A surface that mixes greasy side chains with histidines and an aspartate poses a double problem: a binder must cover the hydrocarbon without stranding the polar groups. The target here, a SUKH-3 domain containing protein from Streptomycetaceae, presented such a surface to a helical minibinder of 63 residues.

Target sequence: MLSRHAPDDVPHAVFPAAIEAWAEFGGLSFDLSGAGRELARTPFLLDPICGLHLPRTLADLSRALDSRVAPLGEERYGQALLAIDEAGRVFSLDHTGEWFLGADLDQAVTTLVLGTRPERLRTVADAV

Starting binder: SEERRRINYEKSVDTIGQFVIIYKAAKQEITEELIERLYKSLDKNFGVLTKEEVRKLVKEKQQ

The predicted pose of the binder on its target:
């Protein structure tokens, strides 16, 4: 959790993979519905603005990944946050957990557009 | 309450700061369309700034 009293150290979600994603895909809306390959497809928006107000959520993901993360967009009109990490990996976060969508944004968009099942992060980590 | 409104105002200003940082780093021009999208997000989540106030704060942080 980020401290509310930290004087100068506000985590910045600014790193090369995030900058490239925002520059190339910022503001793109995908109005999807209906059956996908494995899951129903749902609408999503690639717009980093969607997650700028969620620093704690992003910090929790960053800690789980041991990597800096940046907001990338949302699914289902805000029910899930889309995020990208320093390696360019893309994740979806909602009340059910954290889900890996792809190793880069092209793969993640393909996952969402085709409606394929993402891998749950915490399930893999908790298989001790 | 007045304290809740103050907290939401601070969060809104912090969010605007992150917005400016991100778009400067991405070397993207901050257009009126982007400011409108920012305002809609801030209004949905905090509801304490008008669009004009958001526009003004964005311009101030761009200096």
């Amino acid at each position: 959790m980020l401290s509310r009293h930290a004087p100068d150290d506000v985590p910045h979600a600014v790193f090369p993979a995030a900058i490239e994603a925002w520059a190339e895909f910022g503001g793109l809306s995908f109005d999807l519905s209906g059956a996908g390959r494995e899951l129903a497809r749902t609408p999503f928006l690639l717009d980093p603005i969607c997650g700028l107000h969620l620093p704690r959520t992003l910090a929790d993901l960053s800690r789980a990944l041991d990597s800096r993360v940046a907001p990338l967009g949302e699914e289902r009109y805000g029910q899930a946050l889309l995020a990208i990490d320093e390696a360019g990996r893309v994740f979806s976060l909602d009340h059910t957990g954290e889900w890996f969508l792809g190793a880069d944004l092209d793969q993640a968009v393909t996952t969402l557009v085709l409606g394929t099942r993402p891998e749950r992060l915490r399930t893999v980590a908790d298989a001790v | 309450s007045e304290e809740r409104r103050r907290i939401n105002y601070e969060k809104s200003v912090d969010t605007i700061g992150q917005f400016v940082i991100i778009y400067k780093a991405a070397k993207q021009e901050i257009t009126e369309e982007l400011i409108e999208r920012l305002y809609k997000s801030l209004d949905k989540n905090f509801g304490v700034l008008t669009k004009e106030e958001v526009r003004k704060l964005v311009k101030e942080k761009q200096q």

All structures and binding changes came from a computer model's assessment of each interface, not from measurement. Each mutant was made from, and compared with, the best design so far, called the reference.

## Mutant 1: I22→V/A25→L

In the binder's first helix, I22 lay against target W22 and L52, and A25 against target V14. Predicted binding was far weaker with I22→V/A25→L. No reliable bound structure emerged, so either lost packing from valine or crowding from leucine could have been responsible.

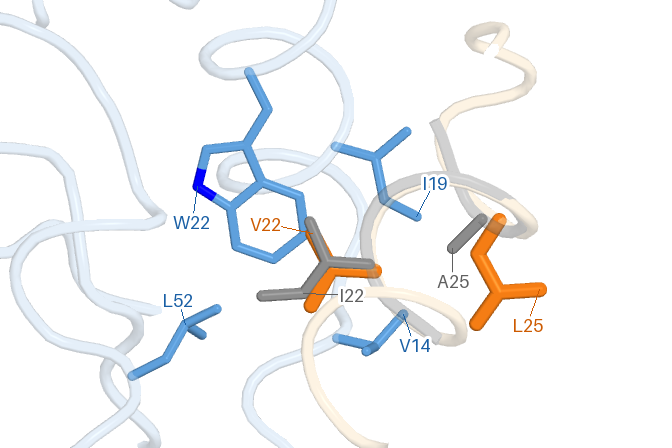
I22→V/A25→L overlaid on the reference pose, with old side chains gray, new ones orange, and target V14, I19, W22 and L52 blue. Here and below, any dashes link polar atoms that lie close in one sampled model; the text goes by what most predictions agree on, which may be fewer bonds.

## Mutant 2: I22→N/Q28→R

I22→N/Q28→R altered the same isoleucine and a loop glutamine that touched target A23. The pair was predicted to be strongly deleterious, and the binder's placement became uncertain. A polar amide probably suited the hydrophobic patch poorly, though arginine may have contributed.

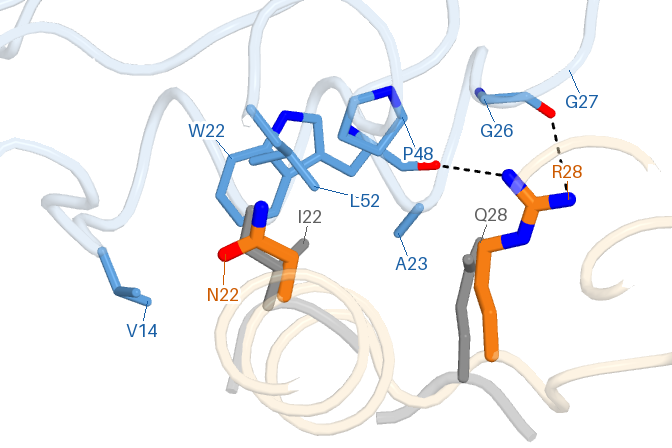
I22→N/Q28→R near target W22, A23, P48 and L52.

## Mutant 3: N45→Y

In the binder's second helix, N45 rested against target H53 and hydrogen-bonded to it. The N45→Y mutant was predicted to bind worse. Tyrosine kept the packing but lost the hydrogen bond, a likely source of the cost.

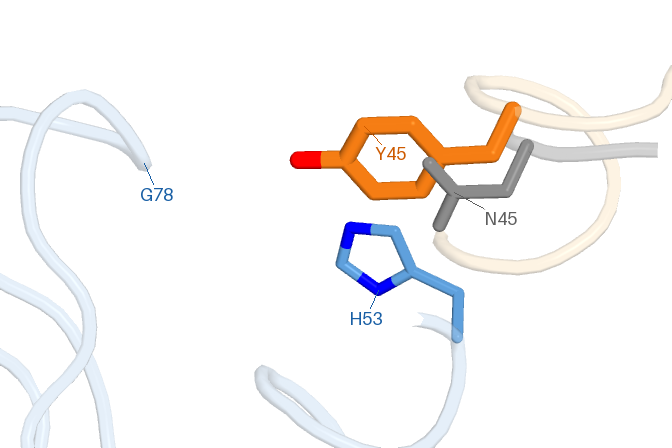
N45→Y beside target H53 and G78.

## Mutant 4: A25→Y/Q28→W

A25→Y/Q28→W put aromatic rings where the binder had met target V14 and A23, respectively. Predicted binding was weaker, with no dependable picture of the new contacts. Either ring may have been too bulky.

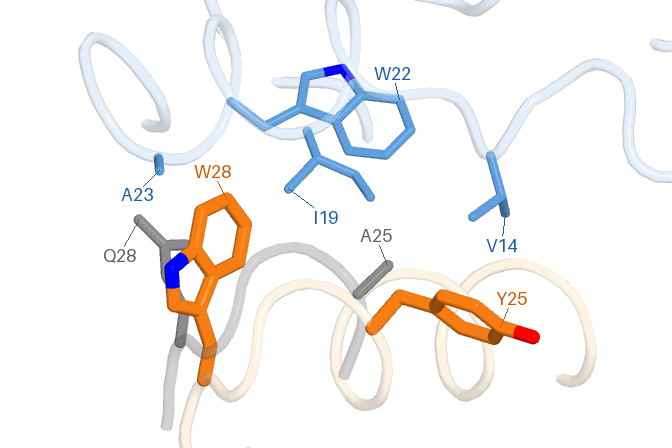
A25→Y/Q28→W with target V14, I19, W22 and A23.

## Mutant 5: I21→S

Binder I21, in the first helix, leaned on target H12. I21→S was predicted to be highly deleterious. The complex could not be modelled with confidence, but small, polar serine plausibly offered too little surface to the histidine ring.

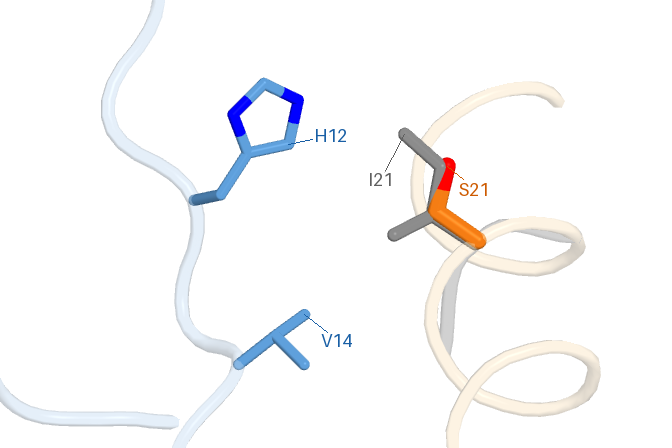
I21→S overlaid on the reference pose, near target H12 and V14.

## Mutant 6: I21→T

I21→T changed the same neighbour of target H12 while preserving its branch at the beta carbon. This mutant was predicted to bind far worse. Its pose was unresolved, but together with serine it suggested that isoleucine's nonpolar bulk mattered and branching alone was insufficient.

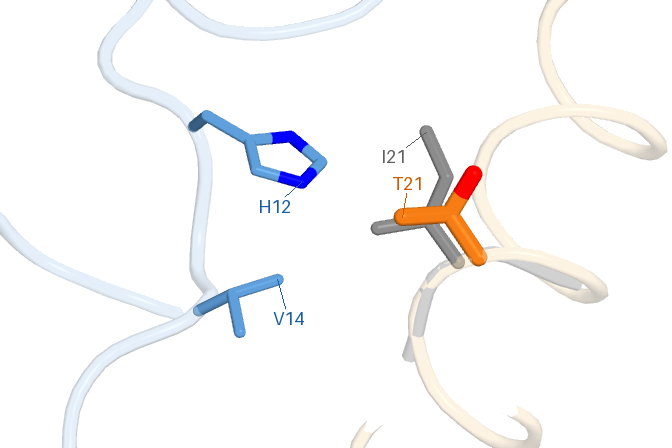
I21→T beside target H12 and V14.

## Mutant 7: A26→H

A26→H replaced a methyl group on the first helix that touched target I19. Predicted binding became much weaker. No trustworthy arrangement was found; alanine lets helices approach closely, and an imidazole ring may not have fitted.

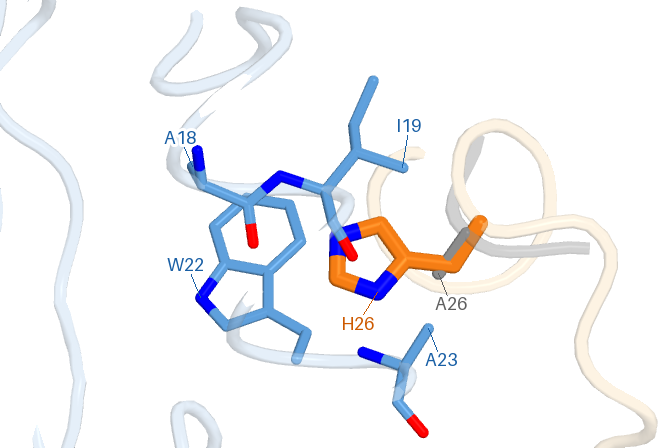
A26→H overlaid on the reference pose, with target A18, I19, W22 and A23.

## Mutant 8: F19→V/R37→N

F19 in the binder's first helix covered target I49 and L52, while R37 in its second formed a salt bridge with target D47. With F19→V/R37→N, the design was predicted to bind much worse. Its placement was doubtful, and the loss of the ring could not be separated from the loss of the charge.

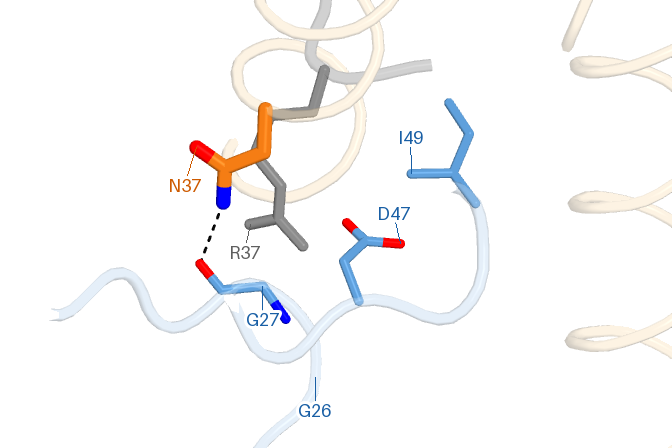
R37→N with target G26, G27, D47 and I49.

## Mutant 9: N45→L

N45→L exchanged the amide bonded to target H53 for a hydrocarbon of similar shape. The exchange was predicted to be severely deleterious. Although the contacts were uncertain, leucine's side chain cannot hydrogen-bond and may have left the histidine without a polar partner.

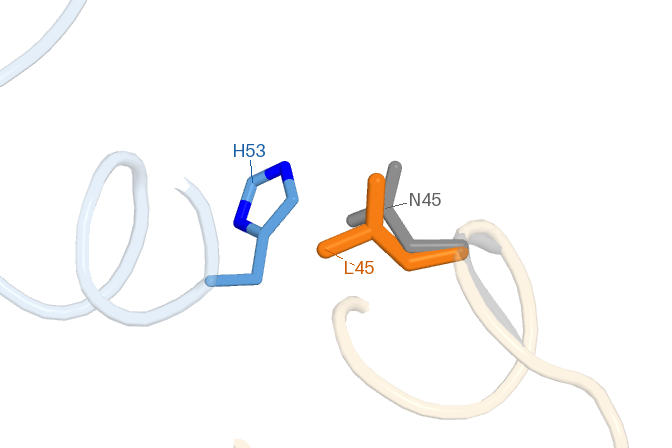
N45→L overlaid on the reference pose, beside target H53.

## Mutant 10: N45→Q

N45→Q lengthened the amide side chain facing target H53 by a methylene. Predicted binding was weaker. Glutamine retained both packing and hydrogen bond, so the contacts did not explain the loss; a more flexible chain may have cost more to hold in place.

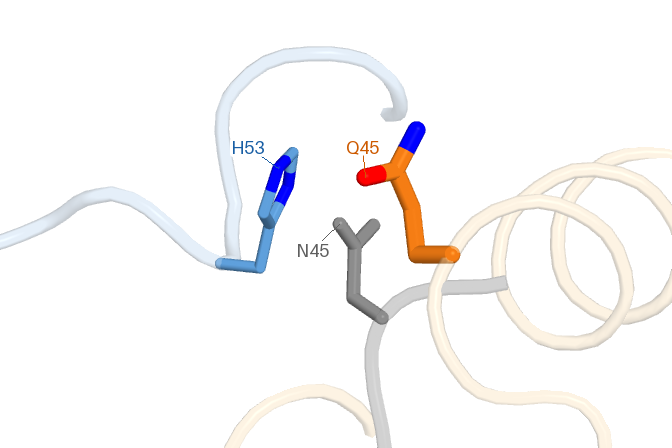
N45→Q facing target H53.

## Mutant 11: T15→A

T15→A trimmed a first-helix residue that sat against target L52. The mutation was predicted to be beneficial, and this mutant replaced the starting design as the reference. Alanine still touched L52, while binder I22 gained contact with target P48, and binder A26 with target A23. The smaller side chain may have let the helix settle differently, and alanine also favors helical structure.

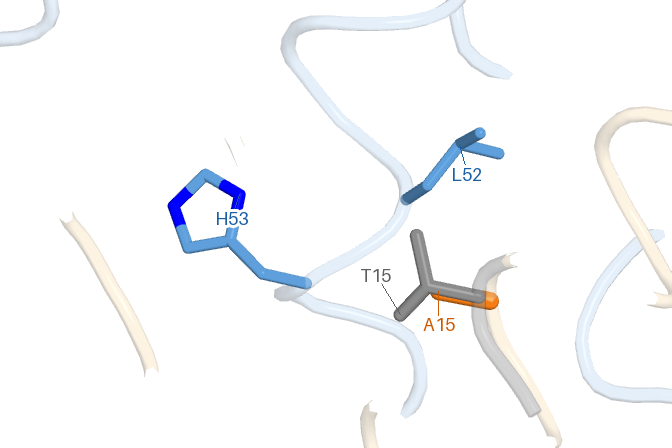
T15→A near target L52 and H53.

## Mutant 12: N45→H

With A15 in place, N45→H substituted an imidazole for the amide bonded to target H53. Predicted binding was stronger, and the mutation was carried forward. Binder H45 both packed against H53 and hydrogen-bonded to it. Glutamine had done so too, so the advantage perhaps lay in presenting the polar atom on a compact, rigid ring.

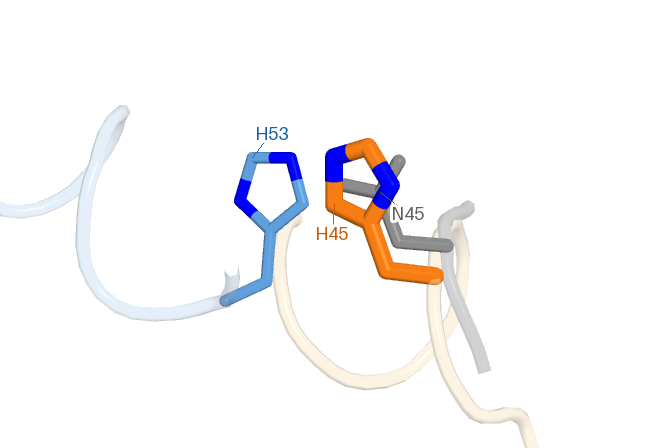
N45→H next to target H53.

## Mutant 13: I22→M

In the new reference, binder I22 contacted target W22 and P48. The I22→M mutant was predicted to bind far worse. Methionine kept those partners and also reached target L52, so lost contacts were no explanation. The patch may have preferred isoleucine's stiffer, branched shape.

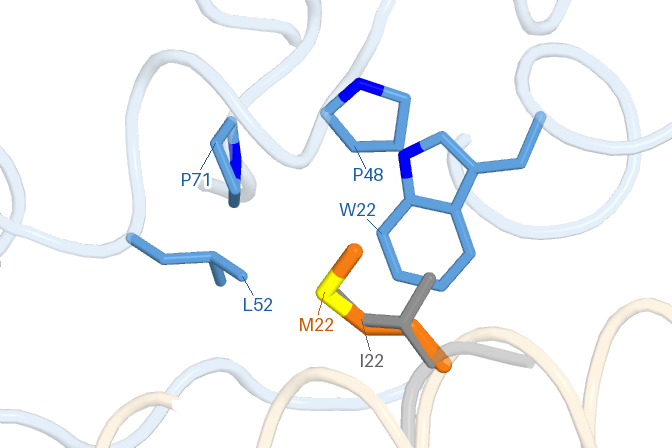
I22→M among target W22, P48, L52 and P71.

## Mutant 14: A15→R/L34→M

Binder A15 met target L52, and L34 in the binder's second helix only grazed target I49. A15→R/L34→M was predicted to be strongly deleterious and yielded no credible complex. A long, charged arginine beside leucine was a plausible cause, but methionine's share remained unknown.

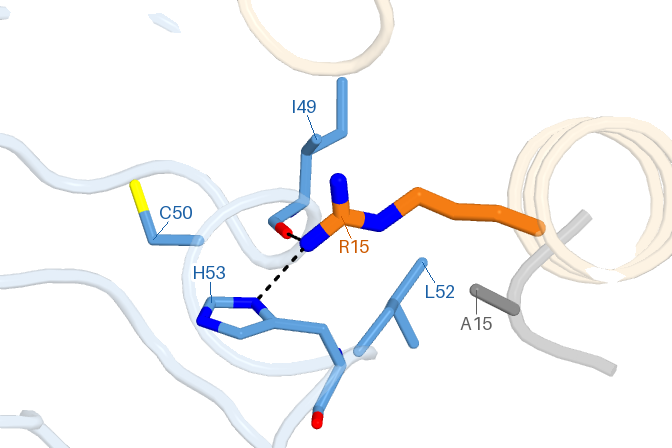
A15→R near target I49, C50, L52 and H53.

## Mutant 15: H45→F

H45→F swapped the binder ring that packed against and hydrogen-bonded to target H53 for one without nitrogen. Predicted binding was weaker than for the reference. Like tyrosine, phenylalanine packed there without the hydrogen bond, suggesting that histidine offered more than a flat surface.

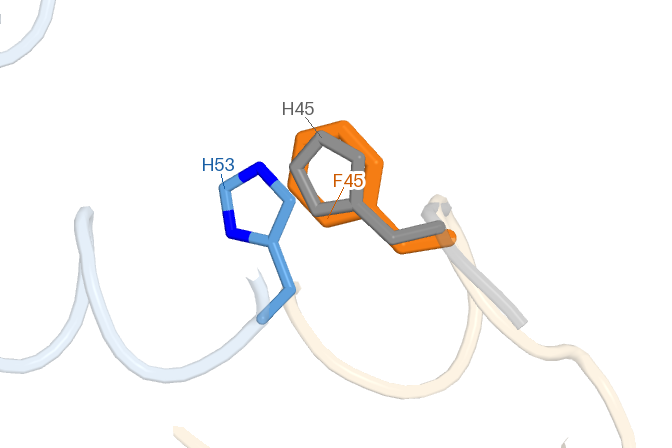
H45→F beside target H53.

## Mutant 16: I22→W

I22→W introduced an indole where isoleucine had met target W22 and P48. The design was predicted to bind much worse, and its pose was unreliable. Tryptophan was probably too large; as with methionine, being hydrophobic did not suffice.

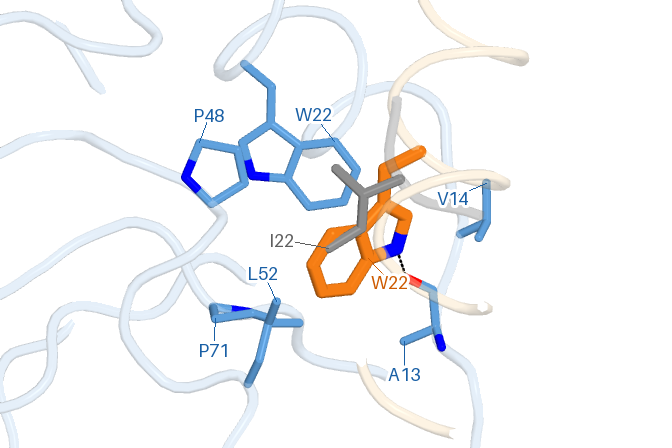
Binder I22→W among target V14, W22, P48, L52 and P71.

## Mutant 17: Q18→D/S41→H

Q18 in the binder's first helix brushed target V10 and L52, and S41 in its second scarcely reached target I49. Q18→D/S41→H was predicted to be beneficial, and both mutations were kept. Binder D18 packed against target H12 and hydrogen-bonded to it. Binder H41 nestled against target I49, C50 and H53, hydrogen-bonding to H53 and the I49 backbone. Turning marginal contacts into close polar ones probably helped, though neither mutation was tested alone.

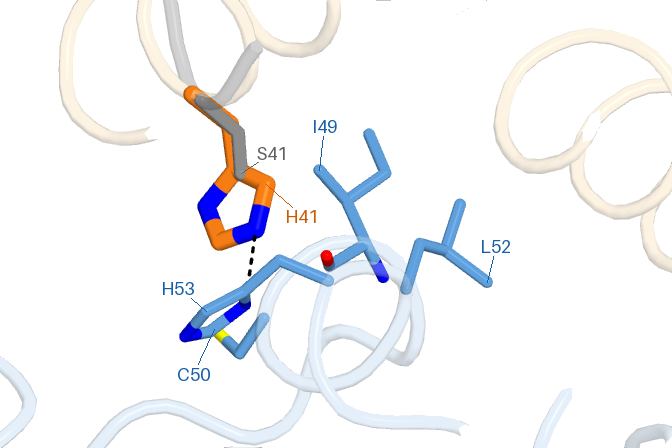
S41→H with target I49, C50, L52 and H53.

## What the predictions favored

The best design carried T15→A/Q18→D/S41→H/N45→H. It had a confidently modelled interface and was predicted to bind far better than the start.

Final binder: SEERRRINYEKSVDAIGDFVIIYKAAKQEITEELIERLYKHLDKHFGVLTKEEVRKLVKEKQQ

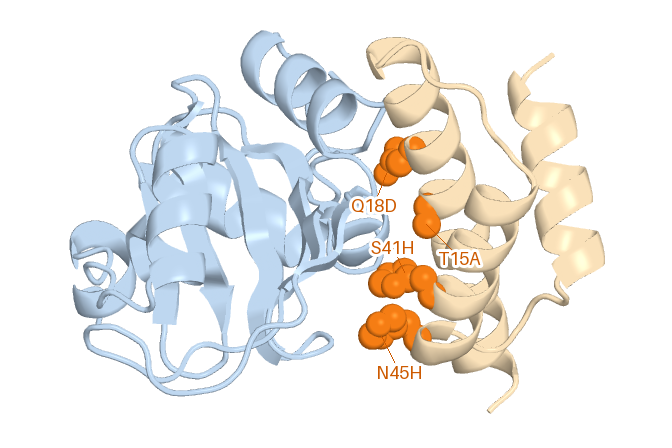
The final complex, with the target pale blue, the binder pale orange and the mutated side chains as orange spheres.

The predictions favored a closely fitted hydrophobic centre, with binder I22 against target W22 and P48, and binder F19 and L38 against target I49. Small side chains suited the flanks, where binder A15 met target L52, and binder A25 and A26 met the target helix bearing I19, W22 and A23.

Around that centre, they favored matched polar partners: binder D18 for target H12, binder R37 for target D47, and binder Q28 for the backbone of target A23. Target H53 was best served by hydrogen-bonding histidines at binder positions 41 and 45, with F46 packed alongside. Of the mutations kept, only T15→A and N45→H were shown individually to strengthen predicted binding.

The models argued against reshaping binder I22, enlarging A26, or giving up the hydrogen bond at position 45. They also disfavored small polar replacements for I21, although it was no longer a main contact in the final complex. Bulk at positions 15, 25 and 28 and the removal of F19 or R37 looked unfavorable too, but that evidence came only from paired mutations.